Tuning a nanobody against a CarD family regulator

The target is a CarD family transcriptional regulator from a Myxococcales bacterium: MAVYPVQGVTEILGIETIEIAGMSSRFYVLRRLDSDDTIRVPVSNVERVGLRRLVTDEEIAEVMDVLTADKIAIEEPNWNRRYRRYVEKIQSGSLADVSQVLRDLHLTRSDKQLSYGERRVYEMAMELLVQEVSVAQSKTADEVRDSVEQILG

The starting nanobody, numbered sequentially like the target, is: QVQLVETGGGLVQTGGSLRLSCKASGRTIFVIAMGWFRQAPGKERDFVAKIEFFLDDTTYADSVKGRFTISRDNASNMVYLLMNNLKPEDTAVYYCAANDIPYYNVNGRLVWAYWGQGTQVTVSS

Predicted starting complex, target first:
Amino acid sequence: MAVYPVQGVTEILGIETIEIAGMSSRFYVLRRLDSDDTIRVPVSNVERVGLRRLVTDEEIAEVMDVLTADKIAIEEPNWNRRYRRYVEKIQSGSLADVSQVLRDLHLTRSDKQLSYGERRVYEMAMELLVQEVSVAQSKTADEVRDSVEQILG
Amino acid sequence: QVQLVETGGGLVQTGGSLRLSCKASGRTIFVIAMGWFRQAPGKERDFVAKIEFFLDDTTYADSVKGRFTISRDNASNMVYLLMNNLKPEDTAVYYCAANDIPYYNVNGRLVWAYWGQGTQVTVSS
């Protein structure tokens, strides 16, 4: 299993060798778990596109610890600039960054009401976190979501 | 994984109006922008309008500015194109499009990953 940032969890189907102009290149063939879409990523580009392995239990514990933070990490009052920074963290491919976005949004409103845009960012970040942790721990999405929401408080 | 379905096309007289609708379904959680494109016979597909959901930012091609209005339903993944004061040169197949994951292009440009099958708009003189 591999994670392609913002594409979600993928299954590695294999490696294909493709000849282009007399040159052989190897590609990972990936399938998204939530669709039939197939993605081909050159083996030489793995680092550039952010392809990585699933998080371990140790990494999940660190990610869950981020959800308990008492301070907002992104201190940007302008919504347009703050939205762009949230999206940048989601695109980074780091579950710790995704969890930081979730925690920031939880702490941003004293009455815990989020604006429409903030709620969509929250839902995107939650979906990415839940999807990877559920596969890594062989749990249902609902079980993981409930645990995350309990930790957030 | 996202499906787009256009409705509302048809035949209309010069000066008339039509409203196109596009419904996005499937795994739409990452859809943050939708747009309209059109293609006349023998021509390239041209941009018409886009809306970015959370910034409420709309963009129009110069040829339709002031006549066309793109809008969305806040509660759904429905996007509309209201076309007023239609001209024969607006005759085309109109396609709805949506992004996949937000801004994954390395240049930060919106990438249109999903397309509908199109709806015909014909403006008669």
């Amino acid at each position: 299993m591999a994670v392609y940032p913002v594409q979600g969890v993928t299954e590695i189907l294999g490696i294909e060798t493709i000849e282009i102009a007399g040159m052989s290149s190897r590609f990972y063939v990936l399938r998204r778990l939530d669709s039939d879409d197939t993605i081909r990523v050159p083996v030489s580009n793995v680092e550039r596109v952010g392809l990585r392995r699933l998080v371990t239990d140790e990494e999940i514990a660190e990610v869950m610890d981020v959800l308990t933070a008492d301070k907002i990490a992104i201190e940007e009052p302008n919504w347009n600039r703050r939205y762009r920074r949230y999206v940048e963290k989601i695109q980074s491919g780091s579950l710790a960054d995704v969890s930081q976005v979730l925690r920031d949004l939880h702490l941003t409103r004293s009455d815990k009401q989020l604006s429409y845009g903030e709620r969509r960012v929250y839902e995107m970040a939650m979906e990415l976190l839940v999807q990877e942790v559920s596969v890594a721990q062989s749990k249902t999405a609902d079980e993981v979501r409930d645990s995350v929401e309990q930790i957030l408080g | 994984q996202v499906q787009l379905v256009e409705t509302g096309g048809g035949l209309v007289q010069t000066g008339g109006s039509l409203r196109l609708s596009c419904k996005a379904s499937g795994r739409t959680i990452f859809v943050i922008a939708m747009g309209w494109f059109r293609q006349a016979p023998g021509k390239e597909r041209d941009f018409v309008a886009k809306i970015e959901f959370f910034l409420d930012d709309t963009t129009y091609a110069d040829s339709v500015k002031g006549r066309f209005t793109i809008s969305r339903d806040n509660a759904s993944n429905m996007v509309y194109l209201l076309m007023n004061n239609l001209k024969p040169e607006d005759t085309a197949v109109y396609y709805c499009a949506a992004n996949d994951i937000p801004y994954y292009n390395v240049n930060g440009r919106l990438v249109w990953a999903y397309w509908g099958q199109g709806t015909q708009v014909t403006v008669s003189s």

Every structure here, and every gain, loss or tie in binding, is computed rather than measured.

The first candidate makes the substitution I32V in CDR1, where the binder's isoleucine grazes the target's Y83 and M124. Would it outdo the starting design? Most likely, yes: predicted binding improves, and it becomes the working design. Valine rests against M124, though so small a change in contact does not clearly explain the gain.

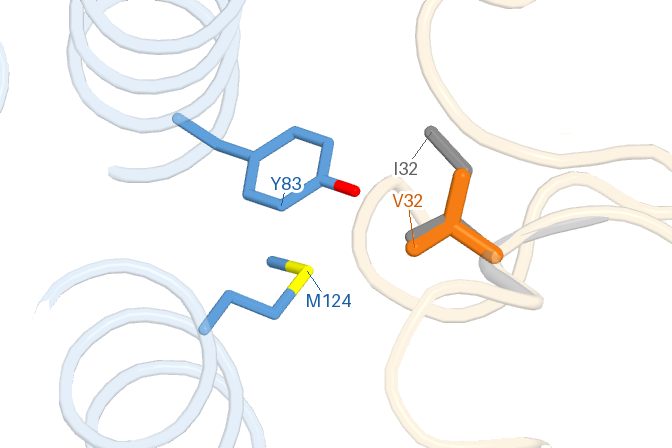
I32V beside the target's Y83 and M124, with the old side chain gray, the new one orange and target residues blue. Throughout, dashed lines are the polar contacts of just the one model drawn; only those that persist from model to model count as bonds in the text.

In CDR3, P102 lies against the target's V6, while N105 and V106 make no lasting contact. True or false: P102R, N105T and V106A together change binding very little? False; predicted binding improves, and all three are kept. The binder shifts, and R102 forms a backbone hydrogen bond with target Q7 and a salt bridge with D34, despite nearing the positive R32. Arginine plausibly helps by offering the charge and backbone NH that proline lacks, but its share is not isolated.

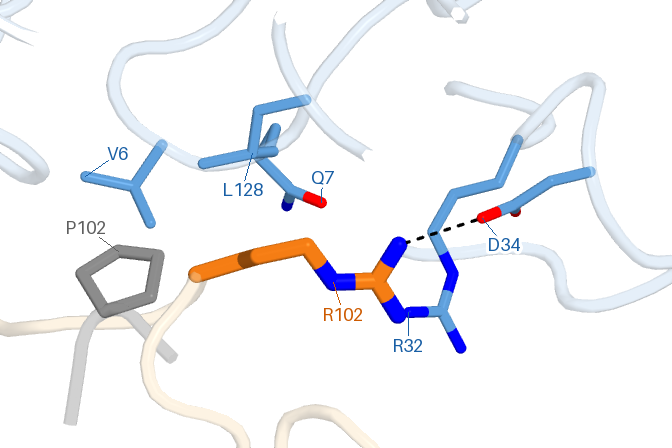
P102R with the target's V6, Q7, R32, D34 and L128.

Binder I101 sits against the target's V87 and M124, its backbone hydrogen-bonded to Q91. Which way does binding move with I101V? Sharply downward in the prediction, so isoleucine stays. No reliable bound arrangement emerges. Valine may be too short to fill this hydrophobic spot.

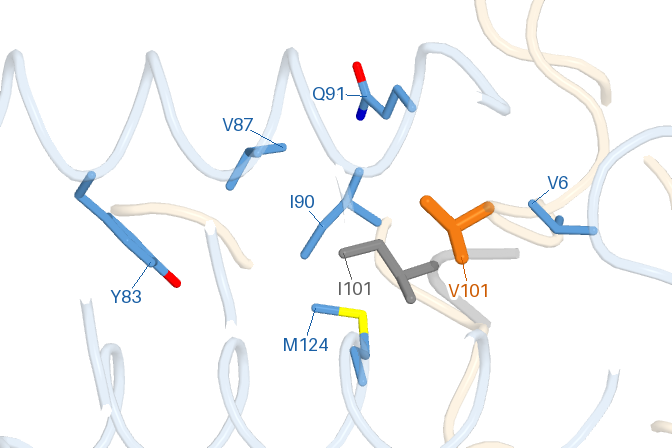
I101V with target residues including V87, Q91 and M124.

L55 in CDR2 touches the target's N80 and Y83, and Y104 in CDR3 touches P5, V6 and Q91. Would a candidate with L55I and Y104K beat the working design? Very likely: the predicted gain is large, and both are adopted. I55 keeps the same partners. K104 retains a hydrogen bond to the target's Q91 backbone and pairs its own backbone with Y4, while binder A106 pairs with target A2 and binder Q1 reaches T38. Closer pairing along the target's first strand may explain the gain, though neither substitution can claim it alone.

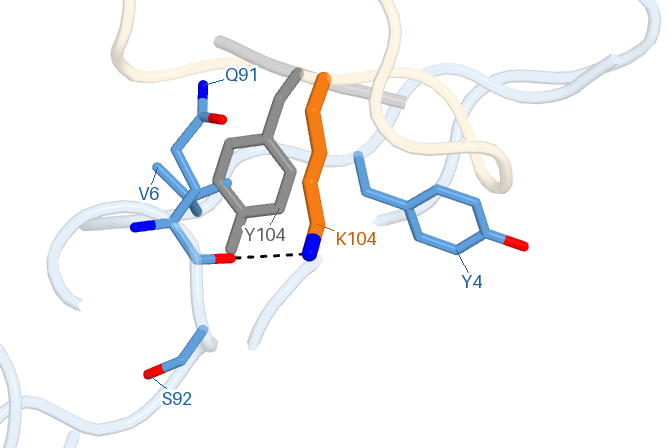
Y104K with the target's Y4, V6, Q91 and S92.

K104I replaces that lysine, with its ties to target Y4, V6 and Q91. True or false: binding hardly changes? True, as computed, and lysine stays. Isoleucine touches only Q91, and the binder shifts, losing its Q1 contact with target T38 and its R27 salt bridge with D37. The contacts do not explain the tie, but a positive charge seems optional here.

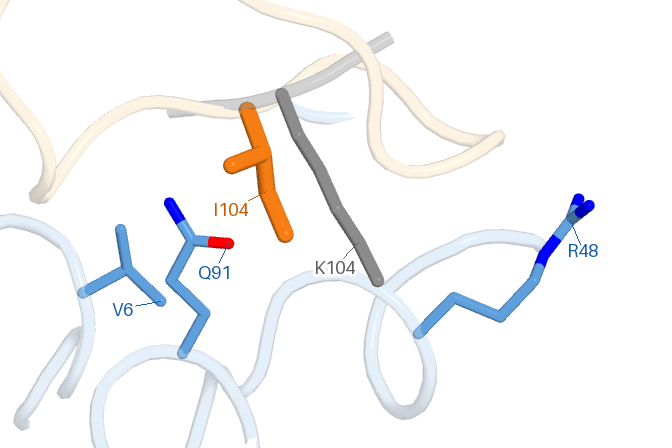
K104I with the target's V6, R48 and Q91.

Binder E52 forms a salt bridge with target R84, R109 brushes M1, and V111 lies against V3 and V41. Where do E52K, R109L and V111M take binding? Downward, the prediction says, and they are dropped. The binder moves, K52 and L109 find no stable partner, and M111 keeps only V41. Putting a positive charge near the target's R84 is a plausible cost, though the effects cannot be separated.

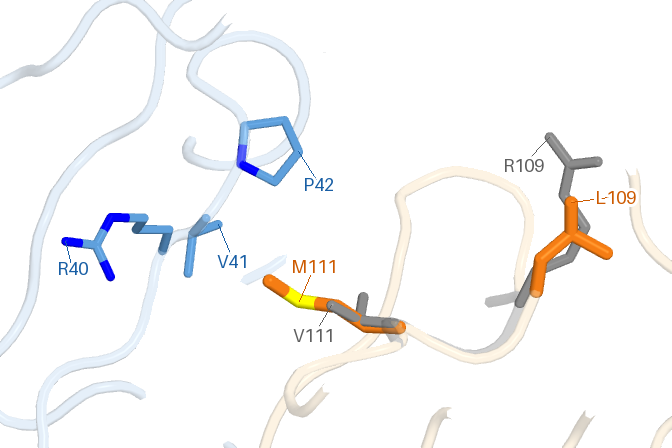
V111M and R109L with the target's R40, V41 and P42.

K104N again replaces the lysine that contacts target Y4, V6 and Q91. Would it do better than the working design? Probably not; it is predicted to fall short, and is set aside. Asparagine hydrogen-bonds to Q91 but loses Y4 and V6. Isoleucine lost those too without penalty, so the difference may be asparagine's smaller nonpolar surface.

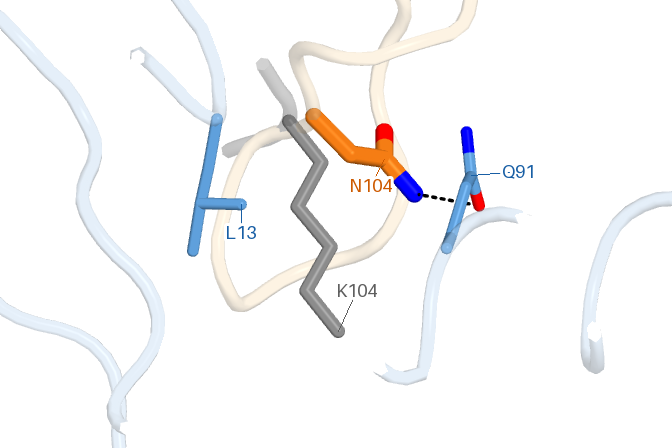
K104N with the target's L13 and Q91.

Binder I55 contacts target N80 and Y83, and Y114 leans on I39. True or false: I55L with Y114T leaves binding much as it is? True in the model, so neither is adopted. Leucine adds contact with target R84, threonine only skims R40, and the binder's E52 and D57 lose their salt bridges to R84. Either branched residue seems to suit position 55, and those bridges may be dispensable.

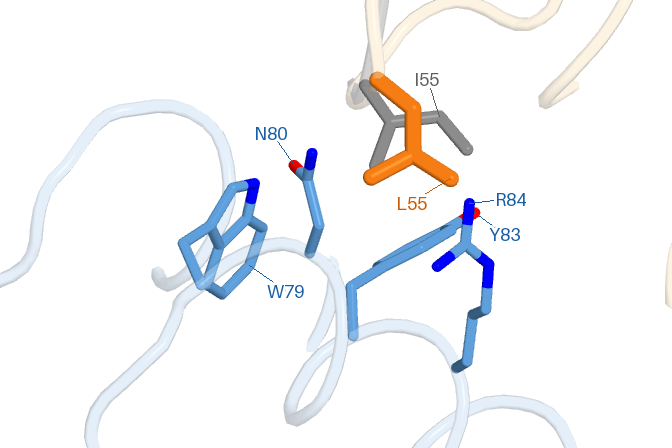
I55L with the target's W79, N80, Y83 and R84.

Binder F54 nestles among target Y83, Y116 and R120. Y103 covers V3, P5, T10 and I39 and hydrogen-bonds to T10 and Q91. Which direction does binding take with F54Y and Y103E? Neither; the prediction is flat and the working design stands. The binder shifts, with Y54 keeping the ring's contacts and adding a hydrogen bond to R120, while E103 barely reaches Q91. A gain at one site might be masking a loss at the other.

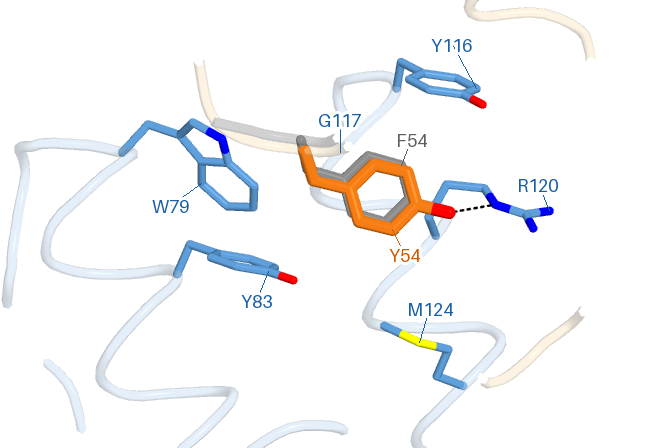
F54Y with target residues including Y83, Y116 and R120.

Suppose E52S, Y103P and Y114D were made together, replacing the binder's partners for target R84, the patch around T10, and I39. Would that beat the working design? Probably not; it is predicted to fall far short, and is discarded. In the shifted complex, S52 and D114 hold nothing steadily, and P103 has just a backbone hydrogen bond to target Q7. Each position changed at less cost in other candidates, so accumulated losses or proline's constraint on the loop may be responsible.

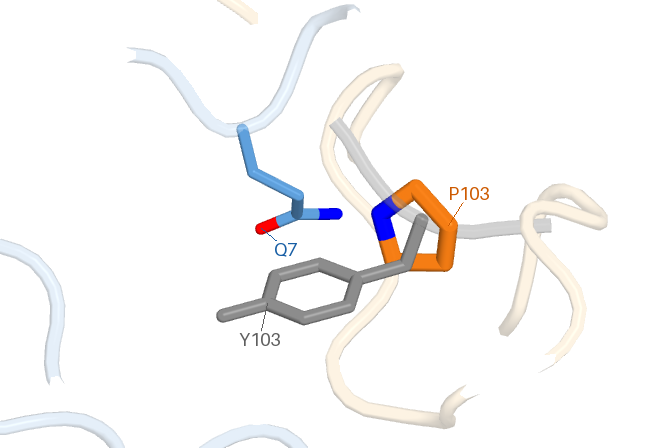
Y103P with the target's Q7.

I101F and Y103W enlarge the residues facing target V87, Q91 and M124 and the patch around T10, respectively. True or false: this makes little difference to binding? False; modelled binding deteriorates, and neither is kept. F101 retains its partners and adds I90, but W103 moves to target V9, V46, E47 and R48 as the binder shifts. The added bulk may pull CDR3 off the first strand, though either substitution could be the cause.

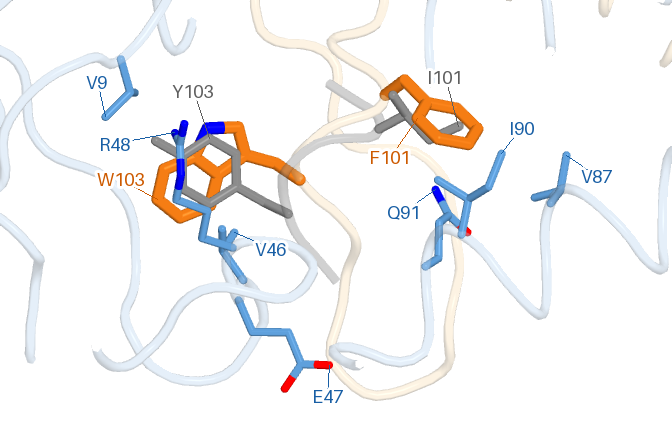
I101F and Y103W with target residues including V9, V46, E47, R48, V87 and I90.

Binder V32 rests on target M124, and R109 brushes M1. Which way does binding go with V32I and R109G? Nowhere; it is predicted to stay level, and nothing is carried forward. Isoleucine also meets M124, and glycine has no lasting contact. Valine's early advantage may depend on the surrounding design.

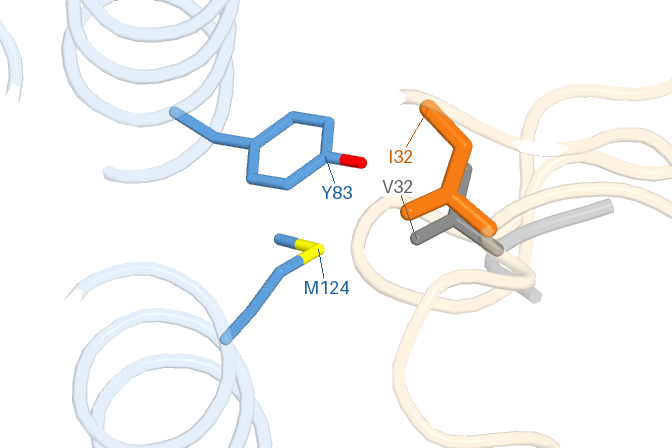
V32I with the target's Y83 and M124.

Binder R102 now lies against target R32 and L128, pairs with the V6 backbone and forms a salt bridge with D37. Would R102S improve on it? Very unlikely; predicted binding falls steeply, and arginine stays. The binder shifts, leaving serine only glancing contact with target P5, V6 and Q7. This lone substitution suggests that arginine's reach, charge or both help hold the loop in place.

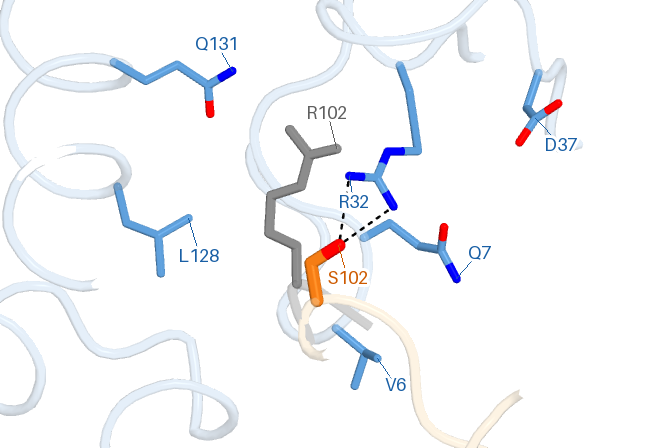
R102S with target residues including V6, R32, D37 and L128.

Another candidate pairs V32I with R109L, changing the residue on target M124 and the one near M1. True or false: binding is barely affected? True, by prediction, and the working design is unchanged. Both new residues keep the old contacts, suggesting that position 109 is too peripheral to matter much.

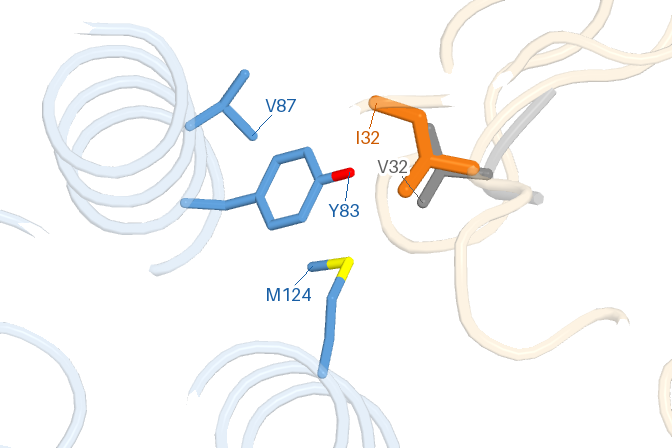
V32I with the target's Y83, V87 and M124.

F30 in CDR1 spreads over the target's M124, E127, L128 and Q131. Which direction does binding move with F30N? Downward in the model, so phenylalanine remains. Asparagine only grazes M124 and L128, and is probably too small and polar to cover this helical surface.

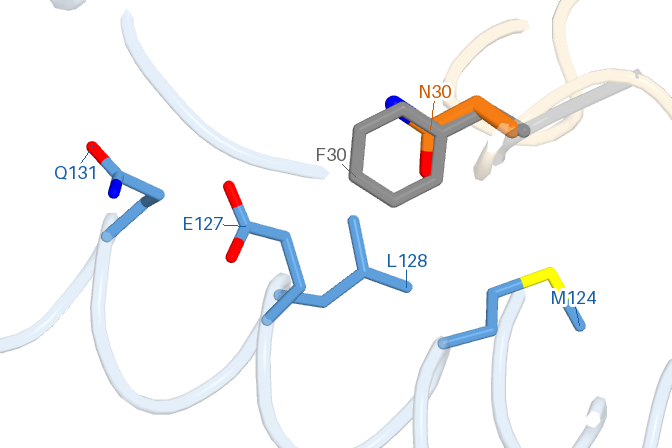
F30N with the target's M124, E127, L128 and Q131.

R27 in CDR1 forms salt bridges with target D37 and E127. Would R27Q beat the working design? Probably not; they are predicted to be even, and arginine is retained. Glutamine finds no steady partner, and binder R102 also loses its bridge to D37. These charge pairs apparently add little, perhaps because water competes for them.

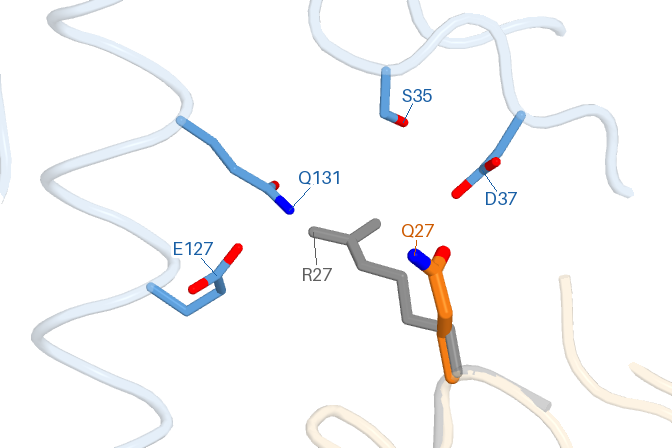
R27Q with the target's S35, D37, E127 and Q131.

The best design overall carries I32V, L55I, P102R, Y104K, N105T and V106A, and is predicted to bind far better than the start: QVQLVETGGGLVQTGGSLRLSCKASGRTIFVVAMGWFRQAPGKERDFVAKIEFFIDDTTYADSVKGRFTISRDNASNMVYLLMNNLKPEDTAVYYCAANDIRYKTANGRLVWAYWGQGTQVTVSS

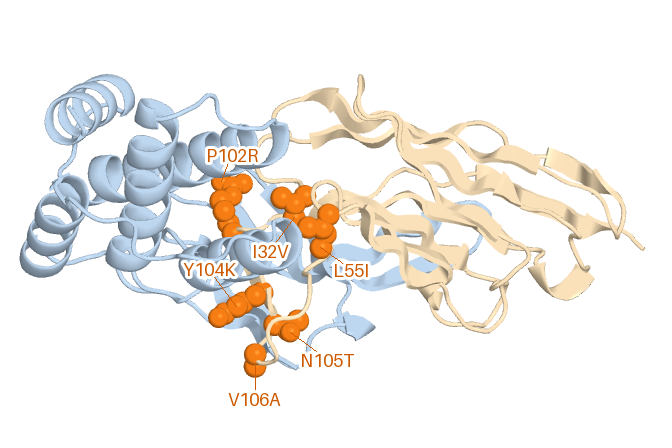
The final complex, with the target pale blue, the binder pale orange and the side chains that differ from the start as orange spheres.

The predictions favor a binder that covers the target's helices with nonpolar side chains while running CDR3 along its first strand. The clearest preferences are phenylalanine at binder position 30, over target M124 and L128; isoleucine at 101, against V87 and M124; and arginine at 102, reaching R32 and L128. Position 104, beside target Q91, accepts lysine or isoleucine. An aromatic ring at 54 and branched hydrophobic residues at 32 and 55 complete the helical contact.

The models disfavor shrinking 30, 101 or 102 and placing asparagine at 104. Less certainly, since they came in combinations, they disfavor lysine at 52, proline at 103 and enlarging 101 and 103 together. Positions 27 and 109 appear forgiving, and on this target the predictions seem to reward close nonpolar fit more consistently than salt bridges.